User: The target is a bacteriocin immunity protein from bacteria.

Target sequence: MNNNKKNQYLEMFLDIADELLQEQKIKSRRDFSSRYLNKCSNYIGSLVYQDKKPSIASGWTLFVNLNRQKQLPQWQKKLSDTLYNMALKD

Starting binder sequence: SELTEEERARLEDDAREQERNIRGLKQLIRDYARGARRARSREGRASNERMLRVAQAALRLIERQYRKTRRKLA

Folding the sequences together gives this model.
């Protein structure tokens, strides 16, 4: 099975959003888009519908917000590793 | 170079986002450096130092992107 599906990066965002929902830090994916990605409220939902990757910049925004809020420390390494590897591709 | 109003607005949004990320990363760098100094275990120090290196690398990448954005807006 080929694992080159581009939605792995999007799935990570959704997993993080789901954990924030479970911890009651956000009320919805729309809330996630605005408060943790600093994007319009339909940003993550639009990406899901179109099966598109979030921008690298939105990933760094998410990393900064989670770390400044001391939230979801288990994601700190995986998120930064993913973003770093994506940035190395230029 | 000639920008449409829409292109200029998008680049200005990019620049603002990059500026916020730069400030956030600088703060994280300070926090991780302090955490490494105050760590009471070898594991705690190593974790802070690893995250410090990650944040520093990220800062260099985003600062480069910011300079490119600023050149397009000039």
């Amino acid at each position: 099975m080929n694992n080159n599906k581009k939605n792995q990066y999007l799935e990570m965002f959704l997993d993080i959003a789901d954990e924030l929902l479970q911890e009651q830090k956000i009320k919805s994916r729309r809330d996630f888009s605005s408060r943790y990605l600093n994007k319009c409220s339909n940003y993550i939902g639009s990406l899901v519908y179109q099966d598109k990757k979030p921008s690298i910049a939105s990933g760094w925004t998410l990393f900064v917000n989670l770390n400044r809020q001391k939230q979801l420390p288990q994601w700190q390494k995986k998120l930064s590793d993913t973003l770093y590897n994506m940035a190395l591709k230029d | 170079s000639e920008l449409t109003e829409e292109e200029r607005a998008r680049l200005e949004d990019d620049a603002r986002e990059q500026e916020r990320n730069i400030r956030g990363l600088k703060q994280l760098i300070r926090d991780y450096a302090r955490g490494a100094r105050r760590a009471r275990s070898r594991e705690g120090r190593a974790s802070n130092e690893r995250m410090l290196r990650v944040a520093q690398a990220a800062l260099r990448l985003i600062e480069r992107q910011y300079r490119k954005t600023r050149r397009k807006l000039a």

Model: All the structures and binding outcomes here are computed predictions, and none is an experimental measurement.

User: What does Q to Y at position 18, in the binder's first helix, do?

Model: It is predicted to be advantageous. Q18 has no stable contact, whereas the tyrosine rests against target A57, probably covering that small nonpolar side chain. Although a few contacts elsewhere disappear, this variant becomes the working design.

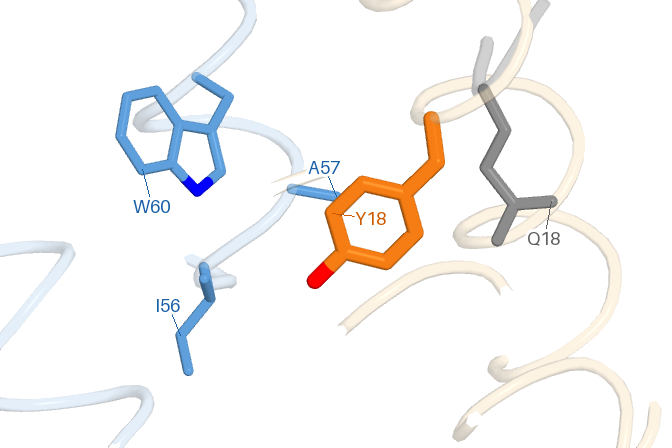
Q to Y at position 18 near target I56, A57 and W60, with the old side chain gray, the new one orange and target residues blue. In every panel, a dashed line is a polar contact in that particular model; a bond that most other predictions lack is treated as absent in the text.

User: What about Y to D at position 18, with V to I at 54 and A to R at 58 in the second helix?

Model: The calculation strongly disfavors them. In the working design, these positions touch target A57, F63 and W60, respectively. The variant has no reliable placement, so its contacts are unknown. Charged groups may suit these nonpolar surfaces poorly, but no single substitution can be blamed.

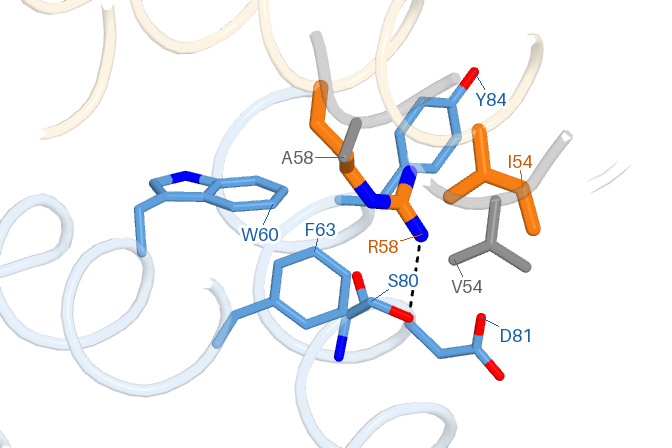
A to R at 58 and V to I at 54, near target W60, F63 and Y84.

User: And L to N at position 28 with R to E at 64?

Model: This pair is expected to help greatly. L28 simply lies against target N67 and R68. Asparagine still touches R68 and adds hydrogen bonds to N67 and the backbone of target V64, plausibly a better match for this polar patch. Binder R64 only grazes target A87 and L88, and glutamate there finds no lasting partner. The contacts point to N28, though its effect is not isolated. Both substitutions enter the working design.

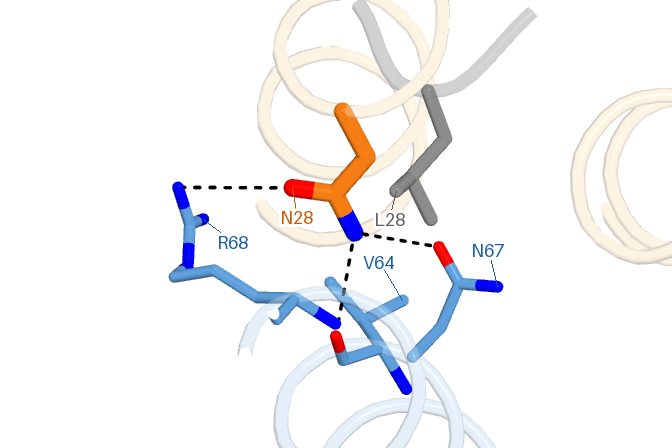
L to N at 28, near target V64, N67 and R68.

User: How does D to W at position 14 fare?

Model: It is predicted to be very damaging. D14 sits against target A57, while tryptophan gives that up and only brushes target S55. The large ring may not fit the spot aspartate occupies.

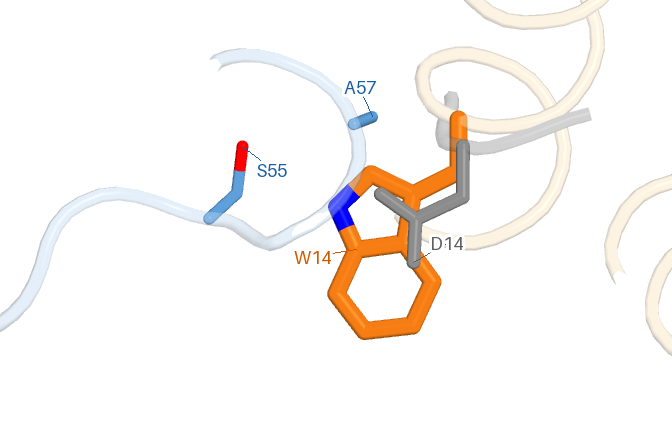
D to W at 14, near target S55 and A57.

User: What happens with N to R at position 21, L to I at 25 and L to F at 61?

Model: Together they are expected to hurt badly. Binder N21 hydrogen-bonds to target T61 and the A57 backbone, L25 touches target V64, and L61 meets target W60 and Y84. No dependable complex emerges for the variant. Longer or bulkier side chains could crowd W60, but that is conjecture.

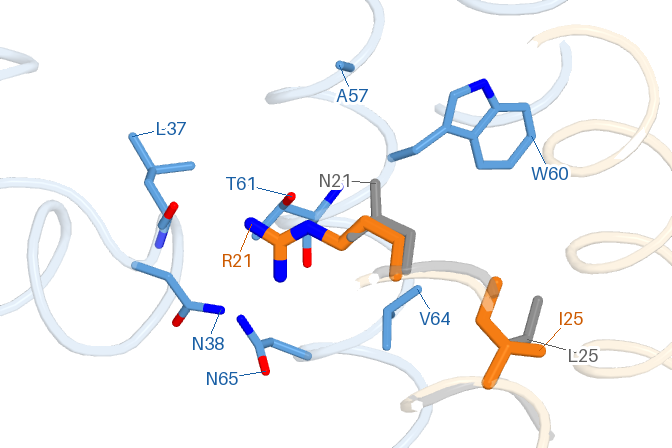
N to R at 21 and L to I at 25, laid onto the earlier design's pose, near target A57, W60, T61 and V64.

User: What about E to Y at position 17?

Model: The calculation disfavors it heavily. E17 forms a salt bridge with target K39 and a hydrogen bond with T61, and touches A57. Tyrosine instead lies against target N38 and K39 and bonds to the N38 backbone. That apparently cannot replace the charge pair and the link to T61.

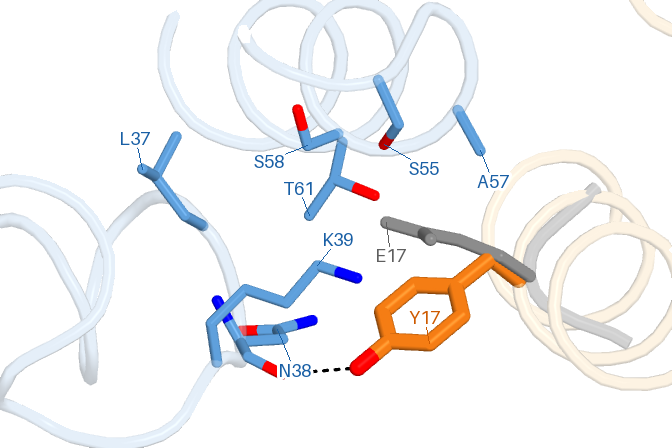
E to Y at 17, near target N38, K39, A57 and T61.

User: And Y to I at position 18?

Model: It is predicted to be highly damaging. Isoleucine does not hold the tyrosine's contact with target A57, and binder A58 loses target W60, although other second-helix contacts appear. Being hydrophobic seems insufficient here, and the ring's reach probably matters.

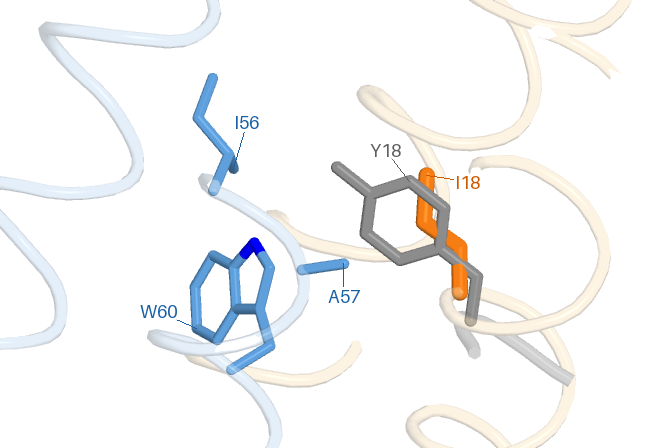
Y to I at 18, near target I56, A57 and W60.

User: What does N to D at position 28 do?

Model: This substitution is expected to hurt severely. Aspartate gains a salt bridge with target R68 but loses the hydrogen bonds to target N67 and the V64 backbone. Asparagine's amide can donate a hydrogen bond to a backbone carbonyl and a carboxylate cannot, which likely outweighs the new charge pair.

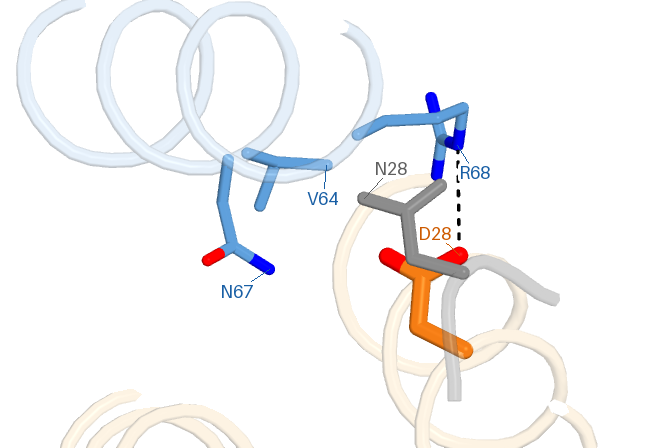
N to D at 28, near target V64, N67 and R68.

User: What about E to Q at position 17 with K to D at 68?

Model: The pair is strongly disfavored by the calculation. Q17 hydrogen-bonds to target K39, T61 and the L37 backbone, but cannot form a salt bridge, and binder D13 pairs with K39 instead. In the second helix, K68 bonds to the backbone of target A87 and D90, while aspartate makes no steady contact. Either loss could be responsible.

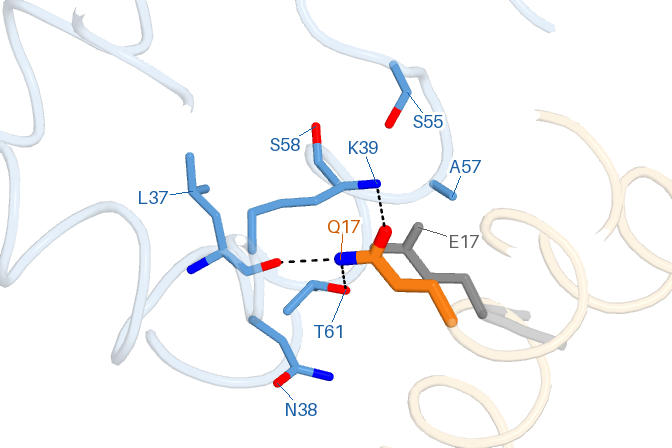
E to Q at 17, near target L37, K39 and T61.

User: And Y to F at position 32?

Model: It is predicted to be damaging. Tyrosine hydrogen-bonds to the backbone of target N67 and R68 and lies against N67 and K70. Phenylalanine, lacking the hydroxyl, keeps only the contact with N67, and binder N28 also loses its bond to target V64. The hydroxyl seems to secure this end of the interface.

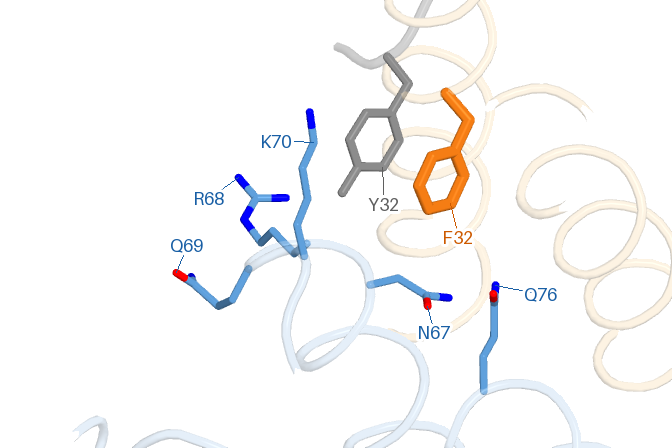
Y to F at 32, near target N67, R68 and K70.

User: How do L to A at position 25, R to A at 50 and M to W at 51 fare?

Model: The calculation favors this combination. M51 touches target K70 and makes a backbone hydrogen bond with N67. Tryptophan keeps both and spreads across target N67, P73 and Q76. A25 retains little of the leucine's contact with target V64, and position 50 has no stable partner either way. Binder D31 also gains a salt bridge with target R68. The broad ring is a plausible cause, though not tested alone, and all three substitutions join the working design.

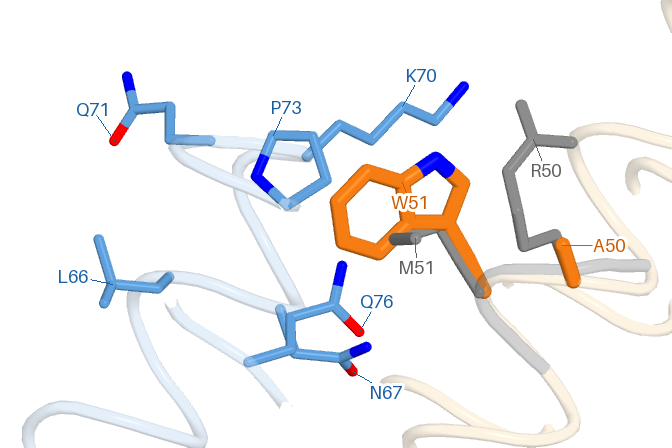
M to W at 51 and R to A at 50, near target N67, K70, P73 and Q76.

User: What about E to A at position 17, N to F at 21 and N to Y at 28?

Model: These are expected to hurt a great deal. They remove the side chains that bond to target K39, T61, V64, N67 and R68. The variant cannot be placed with confidence, so losing those polar links is only a likely explanation.

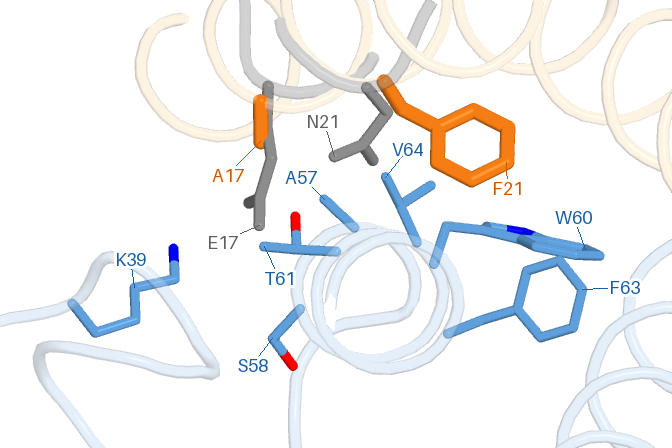
N to F at 21 and E to A at 17, near target K39, W60 and T61.

User: And E to T at position 17, W to T at 51 and A to L at 55?

Model: This variant is disfavored by the calculation. T17 keeps target A57 but loses K39 and T61. T51 bonds to target Q76 but gives up N67, K70 and P73. L55 meets target F63 and N67, where alanine hardly reaches N67. That gain does not appear to offset the losses, which include hydrogen bonds from binder N28.

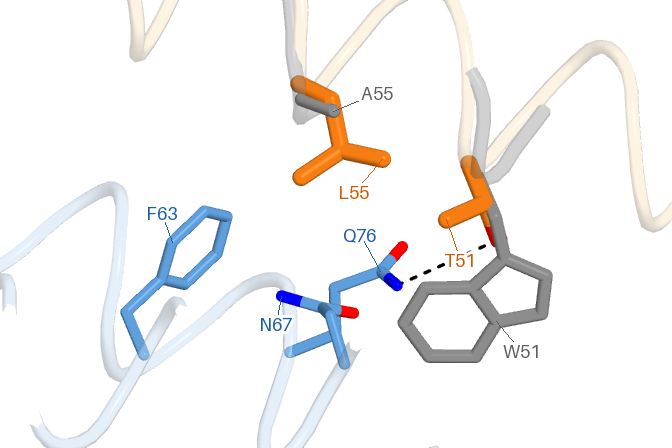
W to T at 51 and A to L at 55, with the old binder laid onto the new pose, near target F63, N67 and Q76.

User: What happens with E to M at position 17, N to V at 28 and Y to D at 32?

Model: The set is predicted to be very damaging. M17 and V28 still touch target K39 and R68, respectively, but without the former polar bonds. D32 trades the tyrosine's bonds to the target backbone for a salt bridge with target K70. Mere contact and a new charge pair seem poor replacements, though the effects cannot be separated.

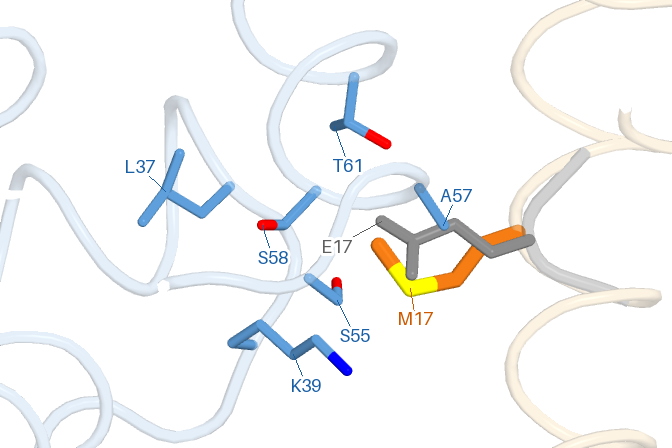
E to M at 17, near target K39, A57 and S58.

User: What about V to Q at position 54?

Model: It is predicted to be tolerated, with about the same result. Valine touches target F63 and Q76, and glutamine only Q76, so the F63 contact seems dispensable here. The working design keeps valine.

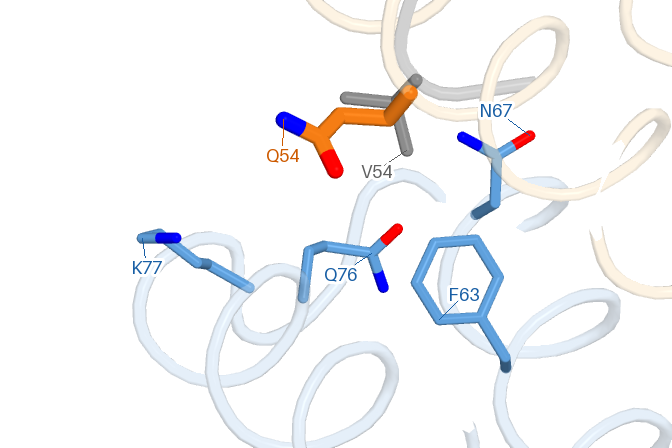
V to Q at 54, near target F63 and Q76.

User: And N to K at position 21, A to T at 25 and Y to F at 32?

Model: They are expected to hurt substantially. K21 keeps target W60 and T61 but loses the bond to the A57 backbone. T25, like alanine, only skims target V64, and F32 again lacks the tyrosine's hydrogen bonds. Binder E17 also loses target K39 and T61, perhaps because lysine disturbs its surroundings, though that is not tested separately.

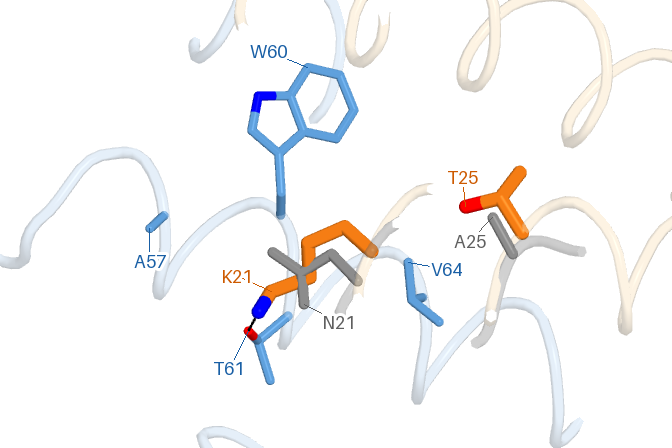
N to K at 21 and A to T at 25, near target A57, W60, T61 and V64.

User: Which design comes out best overall?

Model: The working design with Y18, A25, N28, A50, W51 and E64 is very strongly favored over the start by the calculation, and its predicted interface is confident.

Final sequence: SELTEEERARLEDDAREYERNIRGAKQNIRDYARGARRARSREGRASNEAWLRVAQAALRLIEEQYRKTRRKLA

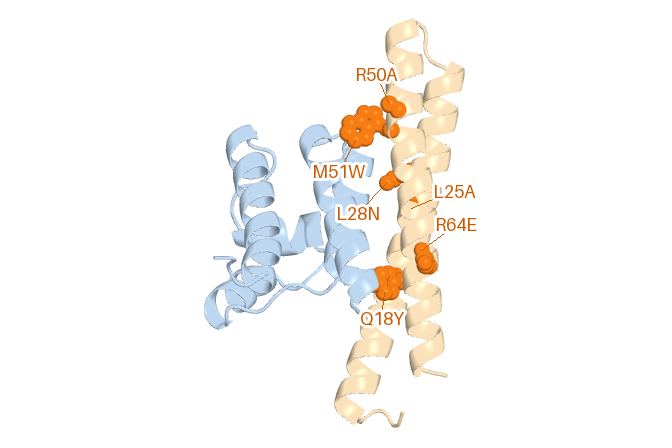
The final complex, with the target pale blue, the binder pale orange and side chains that differ from the start as orange spheres.

User: What does this target want from a binder?

Model: On the binder's first helix, the predictions favor glutamate at 17 for target K39 and T61, tyrosine at 18 against A57, an asparagine amide at 28 for V64, N67 and R68, and the tyrosine hydroxyl at 32 for the target backbone. N21 bonds to target A57 and T61, and D31 pairs with R68, though neither is tested alone.

On the second helix, the favored design places a broad ring, W51, by target P73 and Q76, and nonpolar A58, L61 and I62 against target W60. Binder K68 and K72 reach target A87 and D90, while position 54 accepts valine or glutamine.

The predictions argue against tryptophan at 14, tyrosine at 17, isoleucine at 18, and giving up the hydrogen bonds at 28 or 32, even in exchange for a salt bridge.